# Designing a minibinder for an Arc family DNA-binding protein

How can a small protein hold a long, mostly helical surface where oily side chains alternate with charged and polar ones? That is the problem posed by this site on an Arc family DNA-binding protein from Enterobacterales: a binder must cover hydrophobic patches without stranding the charges beside them. All structures and outcomes here come from computation, not experiment.

Target sequence: MTKYPSQLQDKFNLRFPDGMREAIAERAKLNGRSMNSEIIQIIEDAIKRDAIIEDALEQRGDIRLDESKVSELEQLQEKIIAVQKSENSLLKRQIEILRRMADDKKPT

Starting 79-residue binder: SALMRRIARILSRNFDLDPEFLGSPPGQAQFDRNYRNQRRILDSMGLSEDEIDSILFDAVQRAEAVQNGEIDEDFDDDD

Co-folded model of the target and the binder:
């Protein structure tokens, strides 16, 4: 290994919609991660959610509904919910930031 | 059936119907994406279109009731 870690990684200039950078930065601080690490985690979670769904769609077993099949569905949904809650919490924070910015600019 | 009601209860937890969030473009996009994904999963389980429509309708109705404080998230209405 002849390069520093930052020199081994691809780089991309990311532009954020209004409020999104602040929402991510706040979550990164709460999670004890750098901004870069938090963004990577968000991307990894999105890829994981898609993989979870695709794996479920590829599994075709006995389609007779019983308690075992419903329990398997519940376990699948718990994984999906975890990612969705994380995504929605971030988006809700962005929305809140945007509304606060709009309120600060209103004439009084 | 009881199994169908349990499925609807399980899926209801996937829908975030906070009015402020749902009324926003990101919230609408997340609802549409989630609804579409849940339909695909139910179809992969071999449920008929009518069964899927009924389950998803019940799941969304339940999620709305939970959001409005009308029932708890773990409410069981099998009785």

Each trial edits the binder and is compared with the reference, the best design so far.

## The first helix and the loop after it

Q: What do I7Y and D18E do? Binder Ile7 rests against target Leu65, Val70 and Leu73, while Asp18 pairs with target Lys92.

A: The variant scores below the reference. Tyr7 keeps those partners and hydrogen-bonds to the backbone of target Asp66, and Glu18 still reaches Lys92. However, binder Arg6 and Asp16 each lose a salt bridge, suggesting that the larger side chains displace their neighbours.

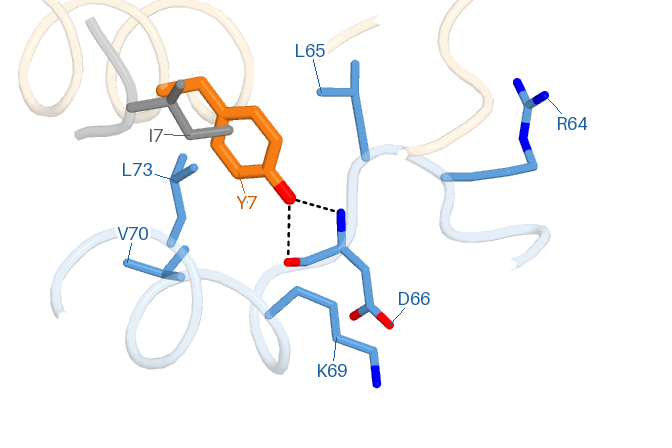
I7Y near target Leu65, Asp66, Val70 and Leu73, with the old side chain gray, the new one orange and target residues blue. The close-ups each come from a single predicted structure, whose polar contacts are dashed; the text goes by what most predictions agree on, which may be fewer bonds.

Q: How do R13H and Q38L fare? Arg13 pairs with target Glu78 and touches Ile81; Gln38 hydrogen-bonds to target Gln77.

A: This design is predicted to bind more weakly. His13 keeps only the Ile81 contact, and Leu38, unable to hydrogen-bond through its side chain, merely grazes Gln77. Either polar loss could be responsible.

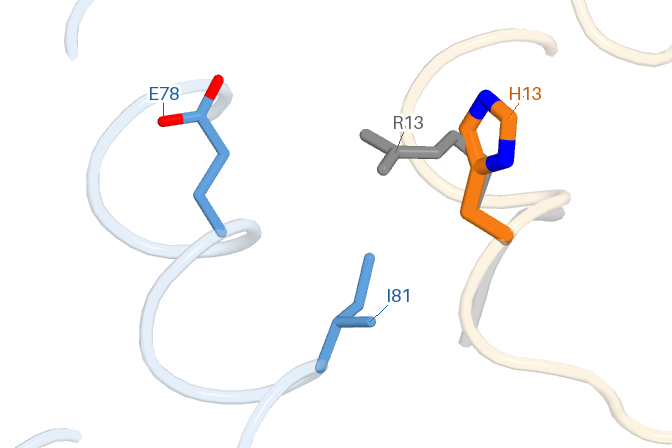
R13H beside target Glu78 and Ile81.

Q: What about D16V with P26L? Asp16 forms a salt bridge with target Lys92, and Pro26 lies against target Leu91.

A: Together they are predicted to be highly damaging. Val16 finds no lasting partner, and Leu26 contacts target Ile95 instead. The lost charge pair may matter, as may proline's backbone rigidity.

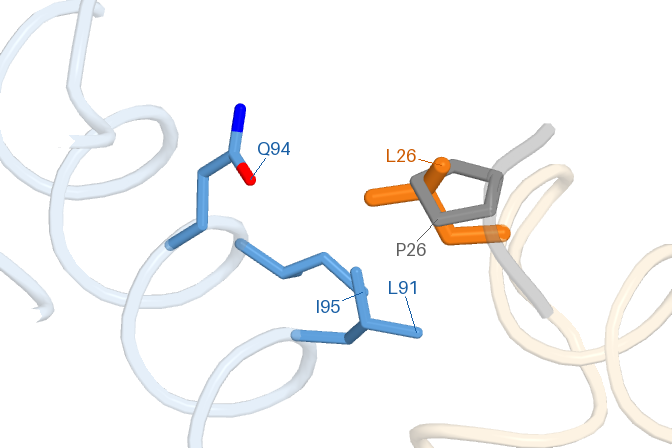
P26L near target Leu91, Gln94 and Ile95.

## Around target Arg99 and Leu65

Q: What follows from E20Y and L47A? Glu20 forms a salt bridge with target Arg99, while Leu47 only brushes target Leu65.

A: The predicted effect is neutral. Tyr20 lies against Arg99 without the charge pair, Ala47 meets Leu65, and the backbone of binder Met45 gains hydrogen bonds. Gains and losses may cancel.

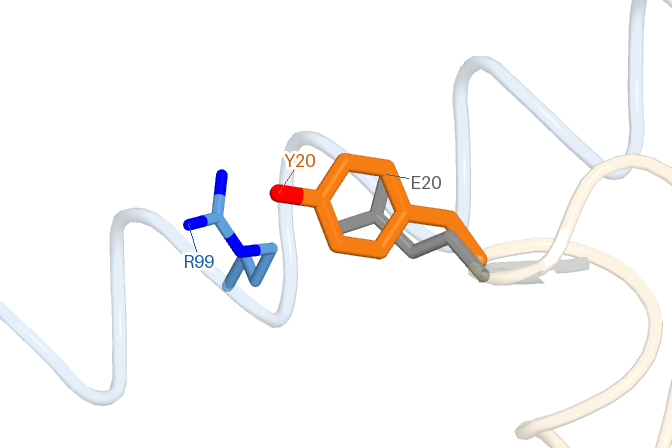
E20Y beside target Arg99.

Q: And I10K with E20Q? Ile10 sits against target Glu74 and Gln77, and Glu20 pairs with Arg99.

A: These edits are predicted to be tolerated, without gain. Lys10 preserves the packing, as its long hydrocarbon stem allows, and adds a salt bridge to target Glu78. That may offset Gln20's near loss of contact with Arg99.

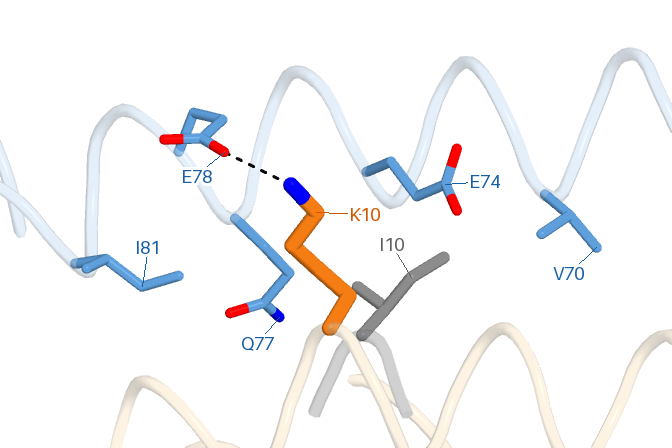
I10K among target Glu74, Gln77 and Glu78.

Q: What happens with E20D and F21P? Glu20 pairs with Arg99, and Phe21 covers target Asn88, Leu91, Lys92 and Ile95.

A: The pair is predicted to destabilize the complex. Asp20 retains the salt bridge, but Pro21 makes no stable contact. Removing the ring, with a helix-disrupting proline in its place, is the likelier cause.

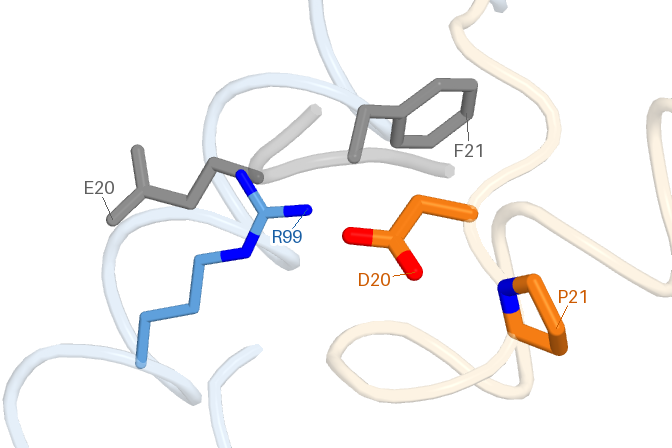
F21P and E20D with target Arg99, the old binder laid onto the new pose.

## The binder's N-terminal end

Q: How do L3A and L47I compare? Leu3 touches target Leu65, Asp66 and Glu67; Leu47 skims Leu65.

A: The design scores level with the reference. Ala3 loses hold of the target while Ile47 settles against Leu65, so either Leu3 contributes little or Ile47 compensates.

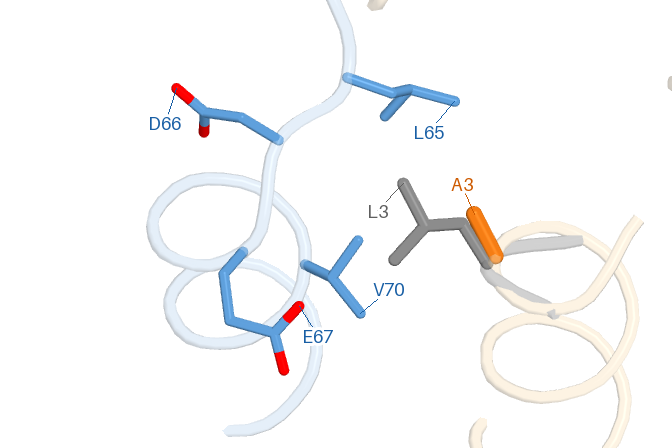
L3A near target Leu65, Asp66 and Glu67.

Q: What of L3T with L11M? Leu3 has those same partners, and Leu11 touches target Gln77.

A: A neutral effect is predicted. Thr3 only grazes target Val70, while flexible Met11 extends to target Leu73 as well as Gln77. Leucine again seems dispensable at position 3.

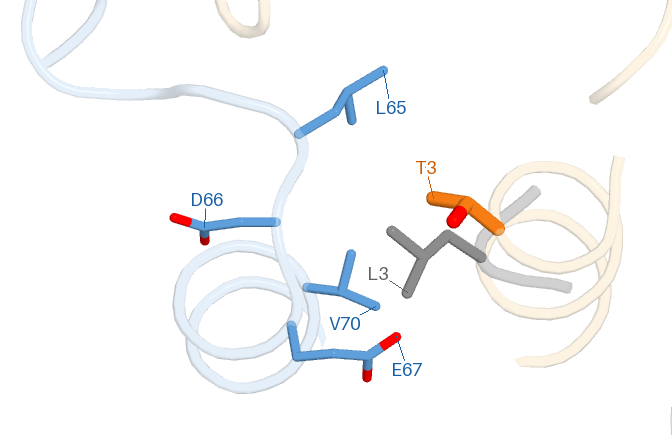
L3T near target Leu65, Glu67 and Val70.

Q: Do A2N and A8V matter? Neither alanine makes steady contact with the target.

A: The variant scores about the same as the reference. Asn2 and Val8 also stay clear of the target, which probably explains why.

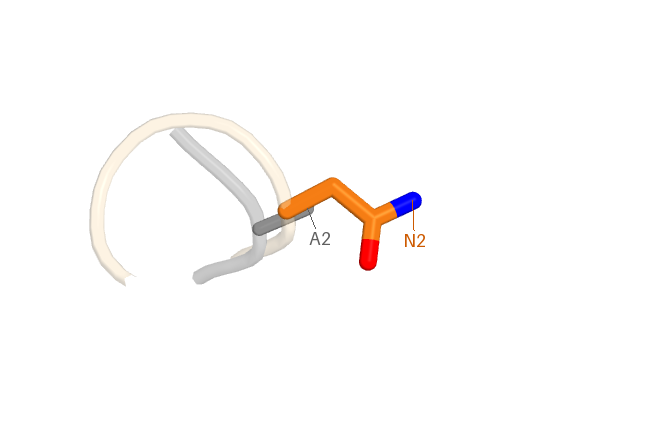
A2N, with no target residue close enough to draw.

## The third helix

Q: What do N34I and S44A bring? Asn34 lies against target Gln84, and Ser44 against target Leu57.

A: They are predicted to stabilize the complex, and this design becomes the reference. Both positions keep their partners, and binder Asp43 gains a salt bridge to target Arg60. Alanine favors helices and suits a leucine neighbour, while isoleucine adds nonpolar surface; either could help.

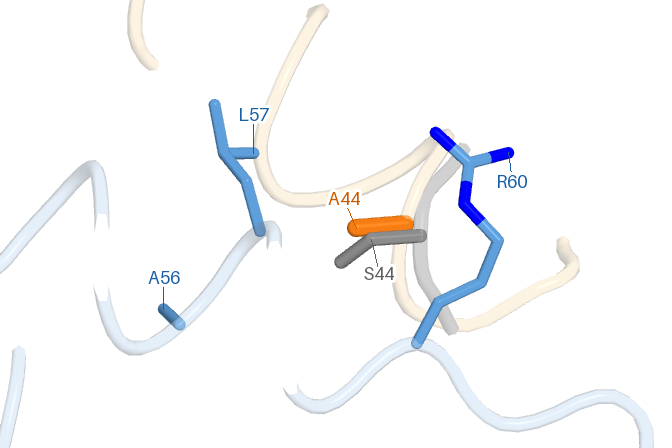
S44A beside target Ala56, Leu57 and Arg60.

Q: What if Y35R accompanies A44S? Tyr35 has no steady target contact, and Ala44 touches Leu57.

A: The result scores far below the reference. Arg35 remains out of contact, and Ser44 touches Leu57 and Arg60. Contacts explain little here; serine may weaken the helix, or Tyr35 may support the binder's fold.

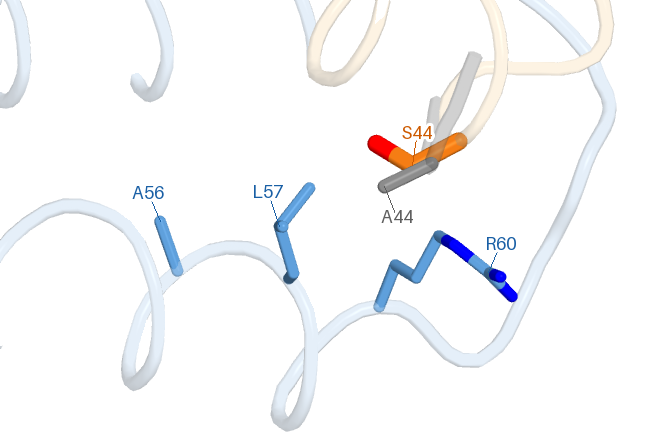
A44S beside target Ala56, Leu57 and Arg60.

Q: How do R40M and L47A perform? Arg40 rests on target Leu57, while Leu47 hardly reaches Leu65.

A: Weaker binding is predicted. Met40 largely lets go of Leu57, and Ala47 remains marginal. Since L47A appeared earlier in a neutral pair, losing arginine's packing is the more plausible cause.

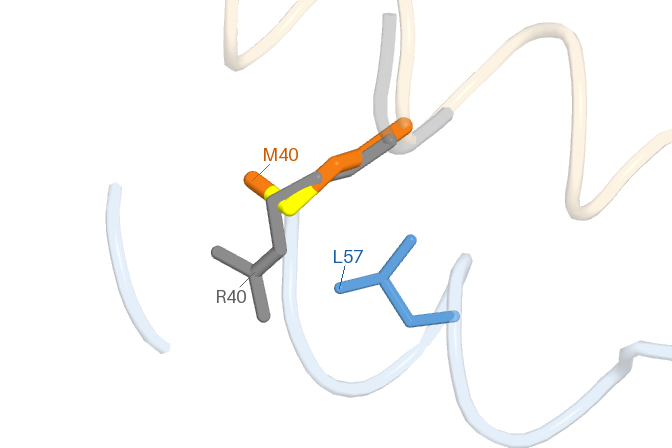
R40M beside target Leu57.

## Near target Leu65 and the Glu87–Lys92 stretch

Q: What comes of L3F and D16E? Leu3 contacts target Leu65, Asp66 and Glu67, and Asp16 pairs with target Lys92.

A: The combination is predicted to be beneficial and is carried forward. Phe3 presents a broader surface to the same residues, while the longer Glu16 both pairs with Lys92 and lies against it. Either may improve the fit.

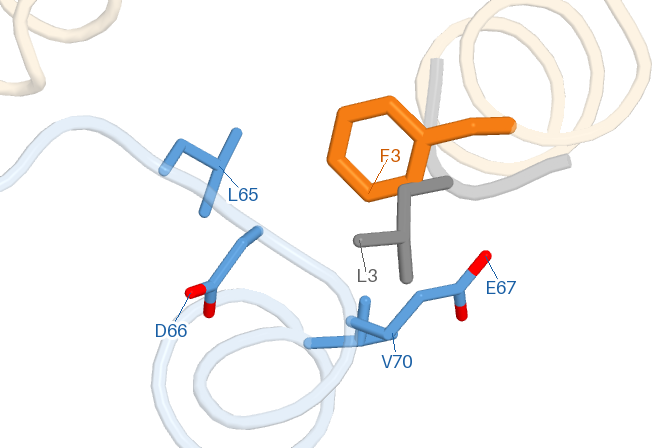
L3F against target Leu65, Asp66 and Glu67.

Q: And Q30R with L47G? Gln30 hydrogen-bonds to target Glu87 and Asn88 and touches Leu91; Leu47 now rests on Leu65.

A: Predicted to bind more tightly, this becomes the reference. Arg30 forms a salt bridge with Glu87 and keeps Asn88 and Leu91, despite approaching the like-charged target Arg49. Gly47 scarcely touches Leu65. The new charge pair may help, as may a more flexible loop.

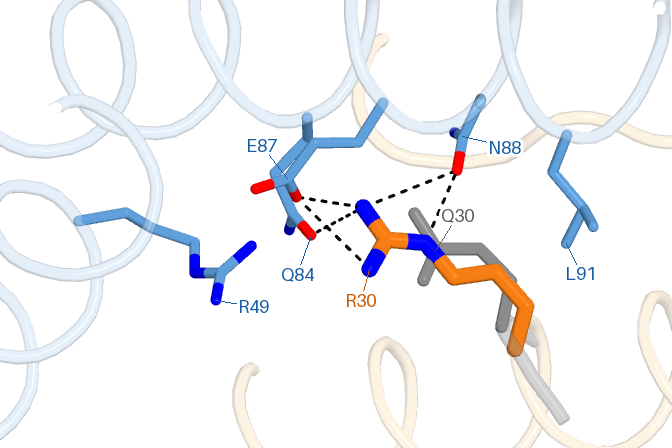
Q30R among target Arg49, Glu87, Asn88 and Leu91.

## Facing target Leu57, Gln77 and Leu91

Q: What is the effect of Q38A and A44S? Gln38 hydrogen-bonds to target Gln77, and Ala44 sits against target Leu57.

A: The design scores far below the reference. Its pose is too uncertain for new contacts to be read. Losing the hydrogen bond and weakening the helix are both possible causes.

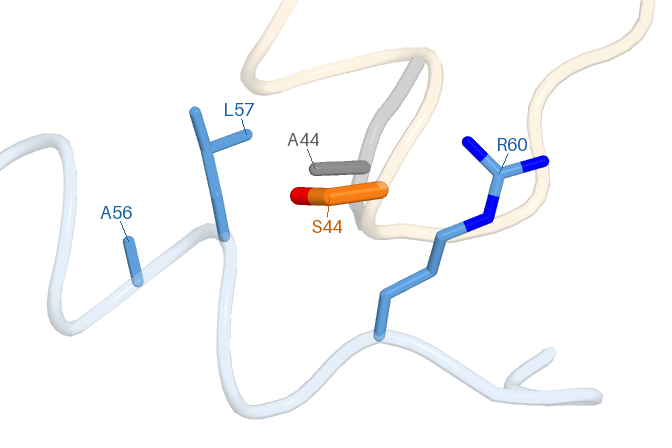
A44S near target Ala56, Leu57 and Arg60.

Q: How about F21L and A44K? Phe21 covers target Leu91, Lys92 and Ile95, and Ala44 touches Leu57.

A: These are predicted to be strongly deleterious. Leu21 keeps the ring's partners, and Lys44 adds contacts along target Leu57 to Asp62, but binder Ile7 loses Leu65 and Val70. The long lysine may shift the binder, or leucine may fill its patch less well.

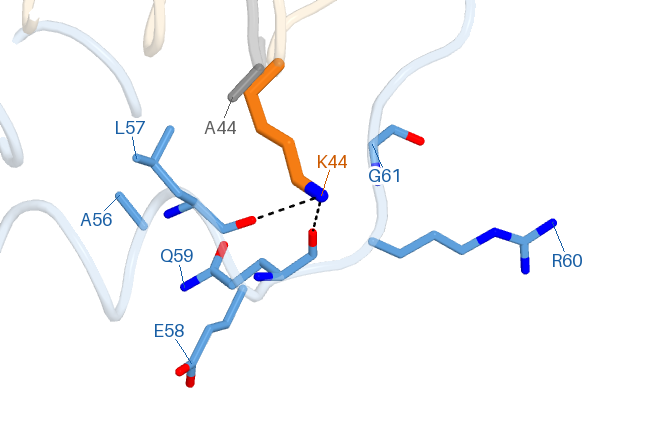
A44K beside target Leu57, Gln59, Arg60 and Gly61.

Q: What do F21M and A44P do? Again Phe21 covers Leu91, Lys92 and Ile95, with Ala44 on Leu57.

A: They are predicted to destabilize the complex greatly. Met21 retains those partners, but Pro44 leaves Leu57 and only skims target Gly61 to Ile63. Proline probably distorts the helix, though the missing ring may contribute.

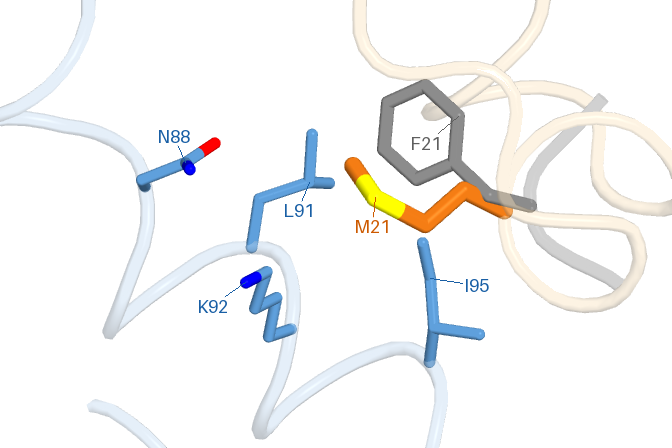
F21M among target Leu91, Lys92 and Ile95.

## What the target wants

The best design carries L3F, D16E, Q30R, N34I, S44A and L47G. It scores far above the start, and its interface is predicted with confidence.

Final sequence: SAFMRRIARILSRNFELDPEFLGSPPGQARFDRIYRNQRRILDAMGGSEDEIDSILFDAVQRAEAVQNGEIDEDFDDDD

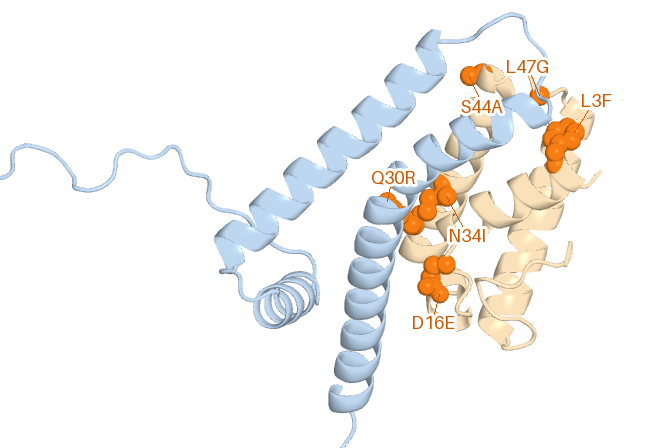
The final complex, with the target pale blue, the binder pale orange and changed side chains as orange spheres.

The predictions favor nonpolar binder side chains over the target's hydrophobic patches: Phe3 and Ile7 at Leu65 and Val70, Phe21 at Leu91 and Ile95, and small Ala44 at Leu57, supported by the stem of Arg40. Between these, they favor matched polar groups: binder Glu16 for target Lys92, Arg30 for Glu87, and Asn14 and Gln38 for Gln77. Binder Ile34 against target Gln84 and a loop glycine at 47 complete the favored set, while positions 2, 8 and 20 appear permissive.

The predictions discourage replacing Phe21, Gln38 or Ala44, enlarging Ile7, removing the charge at 16 and putting proline into these helices. Because edits came in pairs, each single-position preference remains an inference.